Researcher: The target is a minor capsid protein from the Terrabacteria group.

Target sequence: MLPPVPPYLLPDDMEVRVPVEGERGGCFAEPVAIGHVRFIDQAEVRLGAYVFEEGSKGLVVVDARNSEGAFAVPVGSLLSINGEPEVAVVKSVPYRTYRGAVHHWELEVR

Starting minibinder: QEEKERELEIFLIQISLYRFYHRFAEFFERIADEFGLEDYDYYDDDDGDDDDGYDYYGYNARVIRVIDKIMDIIETIYHKMFVALLRYDIEYNQ

Modeller: All structures and binding outcomes discussed here are computed, and none is measured.

Researcher: What happens with I10→L and F11→L, on the binder's first helix?

Modeller: The mutant ranks lower than the starting design. F11 lies against a largely hydrophobic patch formed by target V5, L9, R38, I40 and V61. The smaller leucine no longer reaches V5 or V61, and position 10 goes from packing against target L9 to grazing it. Binder Q14 picks up contacts with target P4 and V5, but apparently too little to make up for the looser fit.

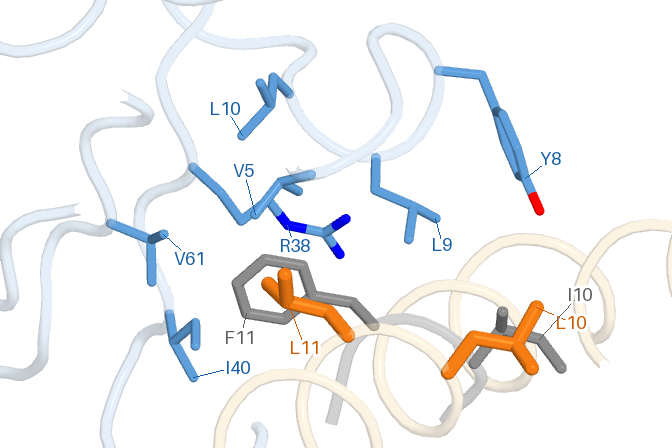
F11→L and I10→L near target V5, L9, R38, I40 and V61, with old side chains gray, new ones orange and target residues blue. Each close-up shows one of several predicted models, with close polar atoms joined by dashes; only those that persist from model to model count as bonds in the text.

Researcher: Further along that helix, what about I15→R, Y18→I and A25→S?

Modeller: That is a predicted loss against the starting design. Arginine 15 trades packing on target H104 for a salt bridge with E106, and serine 25 adds a hydrogen bond to the backbone of target Y98. Isoleucine 18, however, gives up the tyrosine's contact with target Y95 and its hydrogen bond to the R96 backbone. The new polar contacts may not repay the lost packing.

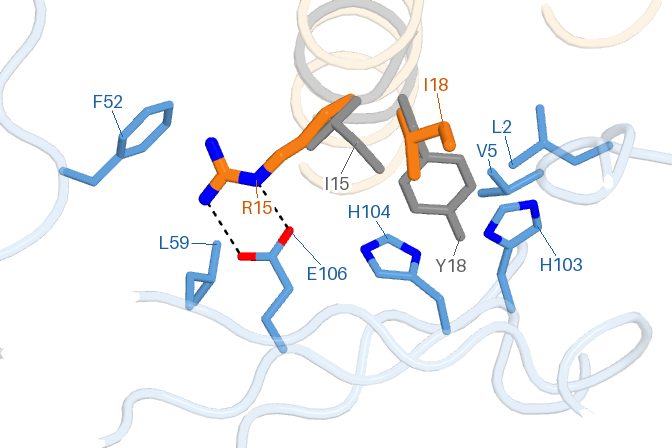
Y18→I and I15→R beside target L2, H103, H104 and E106.

Researcher: Suppose F11→L is paired with F82→L, on the second helix.

Modeller: It ranks about level with the start. Leucine 11 again loses target V5 and V61, while leucine 82 keeps target P3 but loses P6. Elsewhere, binder D33 forms a salt bridge with target R99, and binder E75 hydrogen-bonds to the backbone of target M1 and L2, which may compensate. Leucine at 11 is therefore tolerated in at least one setting.

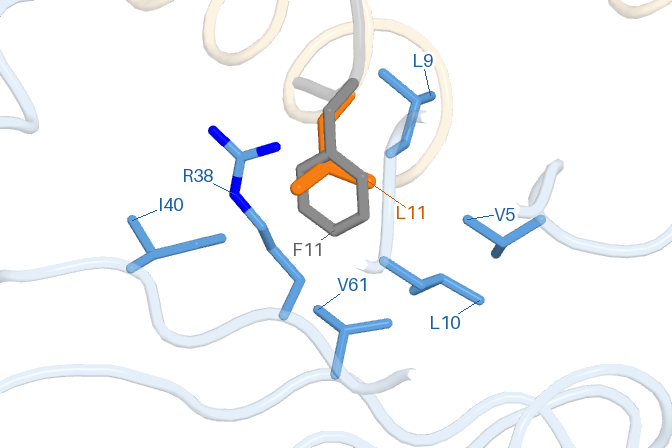
F11→L among target V5, L9, R38, I40 and V61.

Researcher: And F11→W with I64→Y and M71→W?

Modeller: This is a far poorer predicted binder than the start. The model cannot place it reliably on the target, so there are no new contacts to interpret. All three side chains grow: 11 in its hydrophobic patch, 71 where methionine rested on target Y98, and 64 at the fringe near target R99. Crowding is plausible, but I cannot say where.

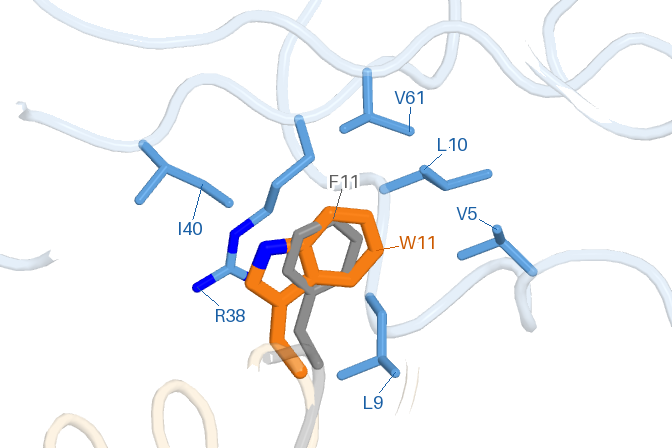
F11→W with target V5, L9, R38, I40 and V61.

Researcher: How do Y18→Q, H22→D and M71→I fare?

Modeller: They are predicted to destabilize the complex greatly. Glutamine 18 hydrogen-bonds to target H103 but leaves Y95, and aspartate 22 takes over the bond to the target R96 backbone. Isoleucine 71 still touches target Y98, yet binder D68 loses its hydrogen bond to Y98 and its salt bridge with R99. That disruption could matter, as could replacing two rings with polar groups that are costly to bury.

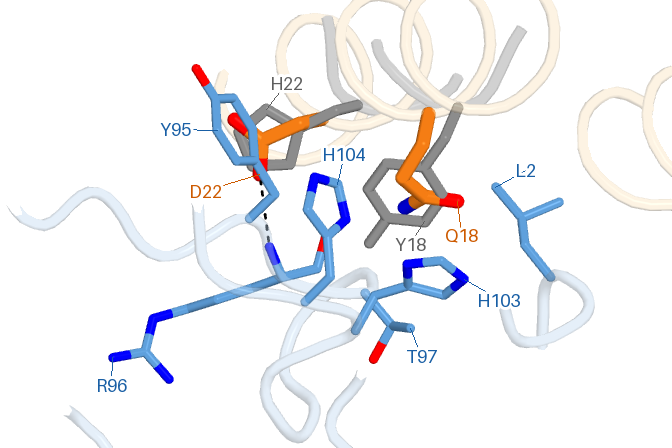
Y18→Q and H22→D near target L2, Y95, R96, H103 and H104.

Researcher: What do L12→Q, Y78→F and L86→V do?

Modeller: They give a predicted gain, and this mutant becomes the best design so far. Leucine 12 only brushed target I40. Glutamine lies along target I40, V45, R46 and L47 and hydrogen-bonds to the backbone of E44 and R46. Its amide suits exposed backbone, which leucine cannot bond to. Positions 78 and 86 loosen their contact with the target's N-terminal stretch, so Q12 is the likeliest source of the gain, though it is not tested alone.

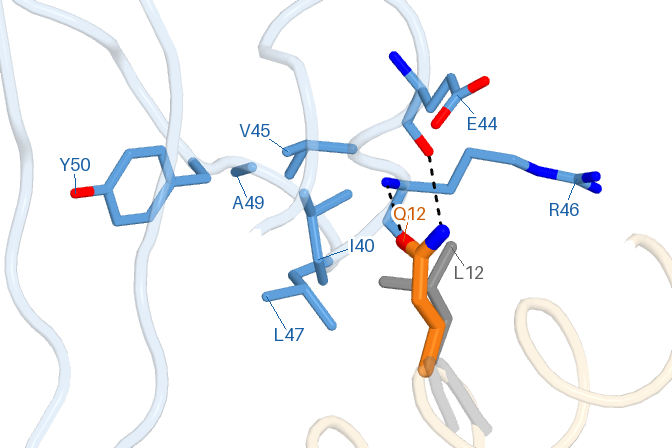
L12→Q beside target I40, E44, V45, R46 and L47.

Researcher: With those carried forward, what about L8→G, I10→N and E75→Y?

Modeller: The mutant ranks far below the best design so far. Glycine removes the side chain that covered target I40 and E44, and it also tends to weaken helices. Nearby, binder Q12 loses its packing on target R46. Asparagine 10 stays as peripheral as the isoleucine was. Tyrosine 75 adds contact with target L2 and bonds to the M1 backbone, while binder H79 loses its own bond there. I suspect the glycine most, without proof.

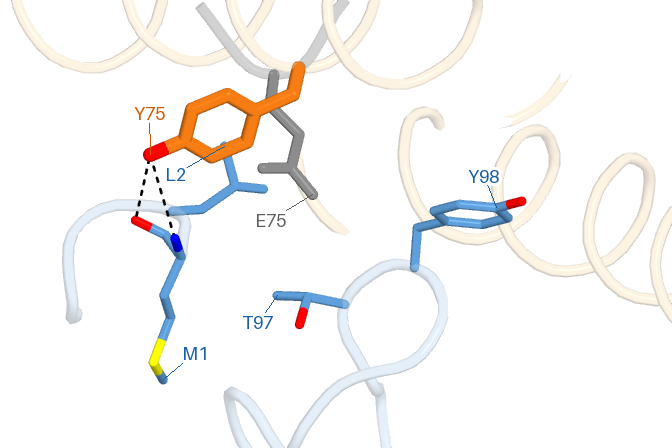
E75→Y near target M1, L2, T97 and Y98.

Researcher: What comes of H79→S and F82→I, both on the second helix?

Modeller: This is a better predicted binder, and it replaces the best design so far. Serine keeps the histidine's hydrogen bond to the backbone of target M1 while dropping its contact with P3. Isoleucine 82 stays on target P3 but lets go of L2, and binder I90 now meets target Y8. Smaller side chains may let the helix settle more comfortably along the target's N-terminal stretch.

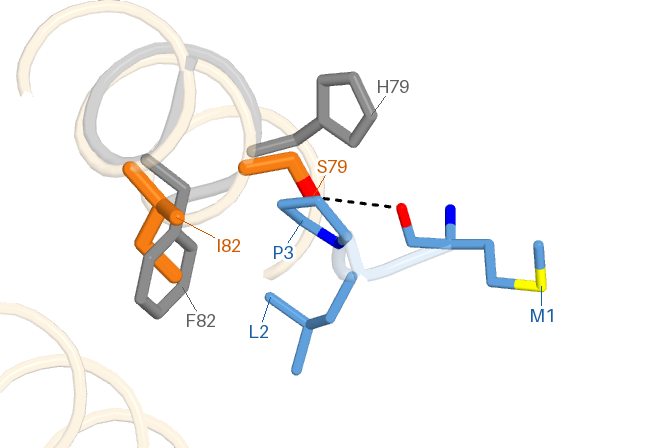
H79→S and F82→I alongside target M1, L2 and P3.

Researcher: Keeping both, what if we add F11→Y, H22→W and D68→I?

Modeller: The predicted loss is large, and no trustworthy bound arrangement emerges. Tyrosine would bring a hydroxyl into the greasy patch around binder F11. Tryptophan needs more room than H22, which sat against target Y95 and bonded to the R96 backbone. Isoleucine cannot reproduce the hydrogen bond and salt bridge from D68 to target Y98 and R99. Any of these could be responsible.

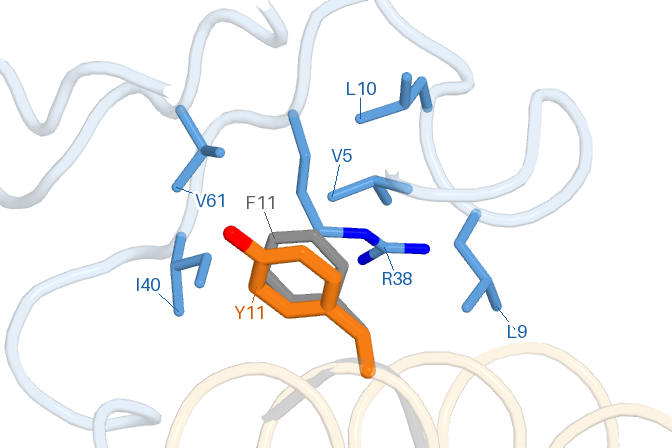
F11→Y among target V5, L9, R38, I40 and V61.

Researcher: And K4→A with D33→N, near opposite ends of the first helix?

Modeller: The ranking is essentially unchanged, so the best design so far stays. Neither position holds a lasting contact with the target before or after, which probably explains why removing their charges matters little.

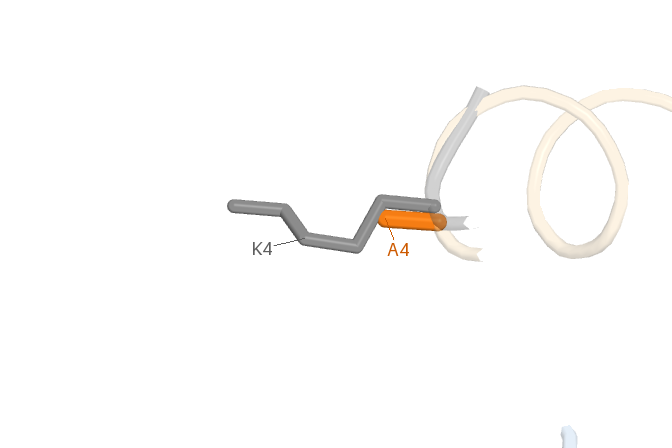
K4→A, with no target residue close enough to be drawn.

Researcher: What about D33→N together with E7→D and I15→L?

Modeller: Again the mutant ranks about the same as the best design so far. The shorter aspartate 7 keeps target L9 but loses Y8 and the salt bridge with R38. Leucine 15 preserves the isoleucine's packing on target L47 and H104 and adds V61, while asparagine 33 stays off the interface. Either aliphatic side chain seems to fit at 15.

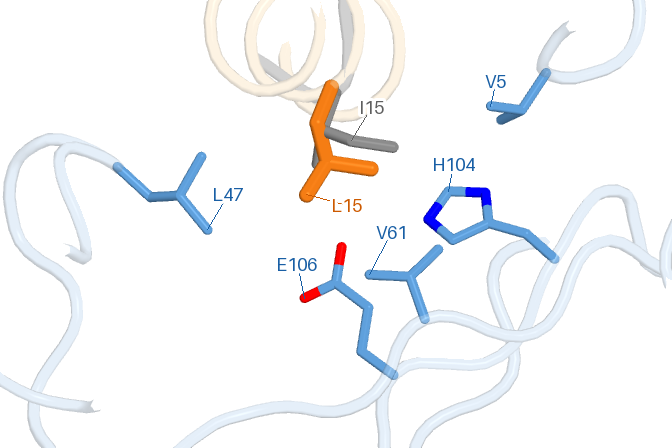
I15→L near target L47, V61 and H104.

Researcher: How does the design respond to E9→I, Q14→L and D89→N?

Modeller: Predicted binding hardly moves. Isoleucine 9 makes a new contact with target R46, and binder E5 forms a salt bridge with that arginine. Against this, binder Q12 and I15 lose target L47, and I15 also loses H104, so the shifts may cancel. Position 14 remains marginal. Asparagine 89 keeps the hydrogen bond to target Y8, which suggests that it needs no charge.

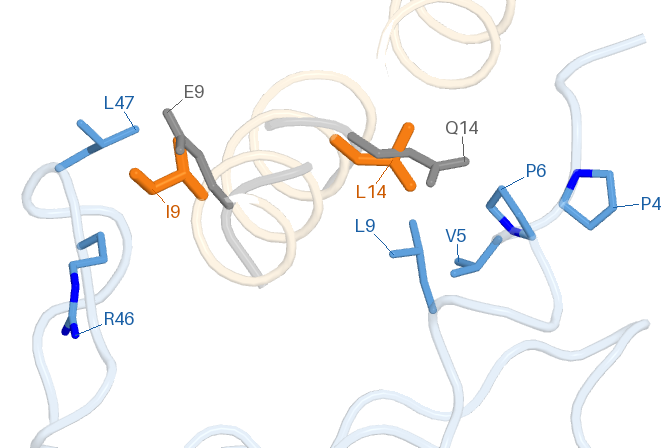
Q14→L and E9→I near target V5, P6, L9 and R46.

Researcher: And E7→D with I67→V?

Modeller: There is no clear predicted gain or loss. Aspartate 7 once more gives up target Y8 and the R38 salt bridge, so that ion pair looks dispensable. Valine 67, though smaller than isoleucine, still rests on target Y98.

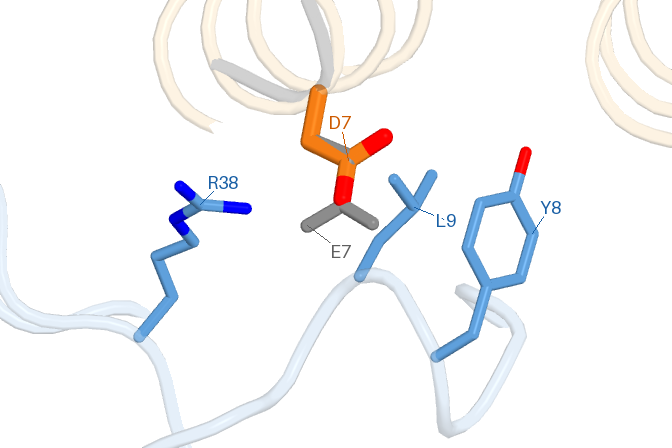
E7→D beside target Y8, L9 and R38.

Researcher: What happens with Y18→M, A32→S and V83→A?

Modeller: This mutant ranks alongside the best design so far without displacing it. Methionine retains the packing on target L2, H103 and H104 but loses the tyrosine's hydrogen bonds to H103 and the P3 backbone. Serine 32 and binder D33 gain polar contacts with target R99, and position 83 still only skims target P3. A long, flexible hydrophobic side chain can apparently stand in for the ring, perhaps helped by the gains at R99.

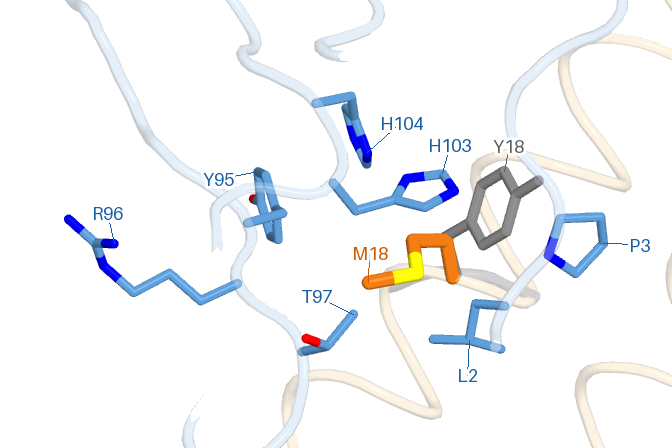
Y18→M among target L2, P3, H103 and H104.

Researcher: What about E7→I, E75→K and F78→Y?

Modeller: It is a poorer predicted binder than the best design so far. Glutamate 75 hydrogen-bonds to the backbone of target M1 and L2, whereas lysine, which cannot accept those bonds, scarcely reaches L2. Isoleucine 7 loses the salt bridge with target R38, though aspartate lost it without harm, and position 78 remains marginal. Binder Q12 also slips off target I40, V45 and L47. The changes around 75 and 12 seem the likelier causes.

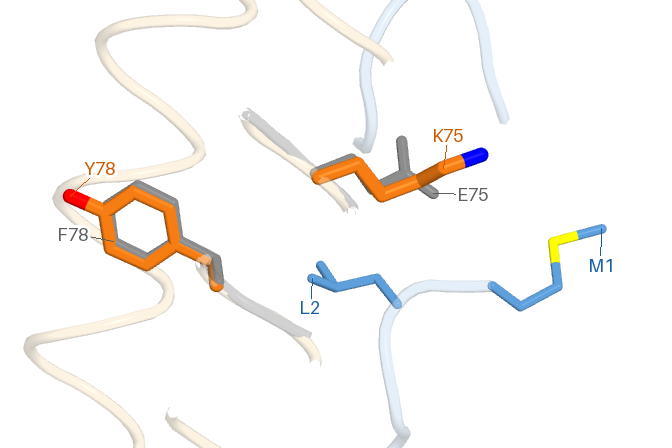
E75→K and F78→Y near target M1 and L2.

Researcher: And L8→F, S16→D and F78→W?

Modeller: These are predicted to destabilize the complex. Phenylalanine 8 meets target I40 and E44 just as leucine did. Aspartate 16 only grazes target R46 and L47, like the serine, and position 78 stays at the edge of target L2. Binder Q12 loses target I40, and binder I15 exchanges H104 for V61. Extra bulk may nudge the first helix, but the contacts offer no clear explanation.

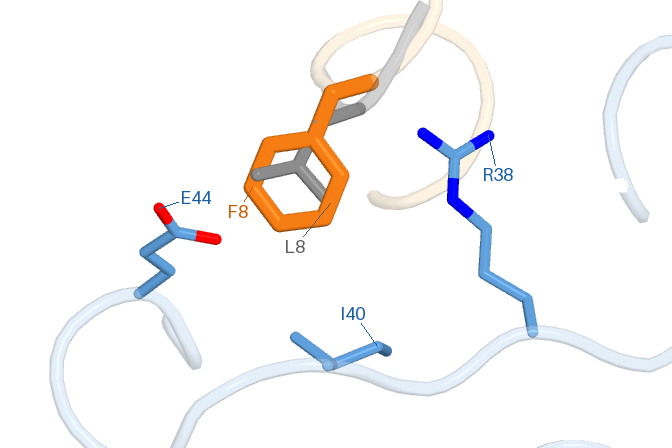
L8→F beside target R38, I40 and E44.

Researcher: Which design comes out best overall?

Modeller: The one carrying L12→Q, Y78→F, H79→S, F82→I and L86→V. It ranks far above the start, and its interface is predicted with confidence.

Final sequence: QEEKERELEIFQIQISLYRFYHRFAEFFERIADEFGLEDYDYYDDDDGDDDDGYDYYGYNARVIRVIDKIMDIIETIFSKMIVALVRYDIEYNQ

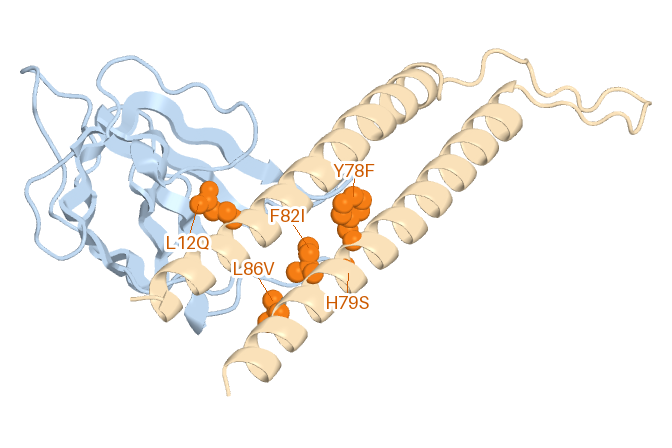
The whole final complex, with the target pale blue, the binder pale orange and side chains that differ from the start as orange spheres.

Researcher: So what does this target want from a binder?

Modeller: On the first helix, the predictions favor hydrophobic side chains of matched size: leucine at 8 over target I40, phenylalanine at 11 in the V5, L9 and V61 patch, isoleucine or leucine at 15, and tyrosine or methionine at 18 against target L2, H103 and H104. They favor glutamine at 12, bonding to the backbone of target E44 and R46.

The best design also keeps binder R19 paired with target E106 and binder H22 on target Y95. Binder Y21, A25, E29, I67, D68 and M71 surround target Y98, with E29 and D68 also engaging R99. Along the target's N-terminal stretch, the predictions favor hydrogen-bonding groups at 75, 79 and 89, and modest aliphatic side chains at 82 and 86.

They argue against glycine at 8, larger rings at 11, isoleucine or glutamine at 18, replacing H22 or D68, and lysine at 75. Each of those warnings comes from mutants with several substitutions, so the blame is shared.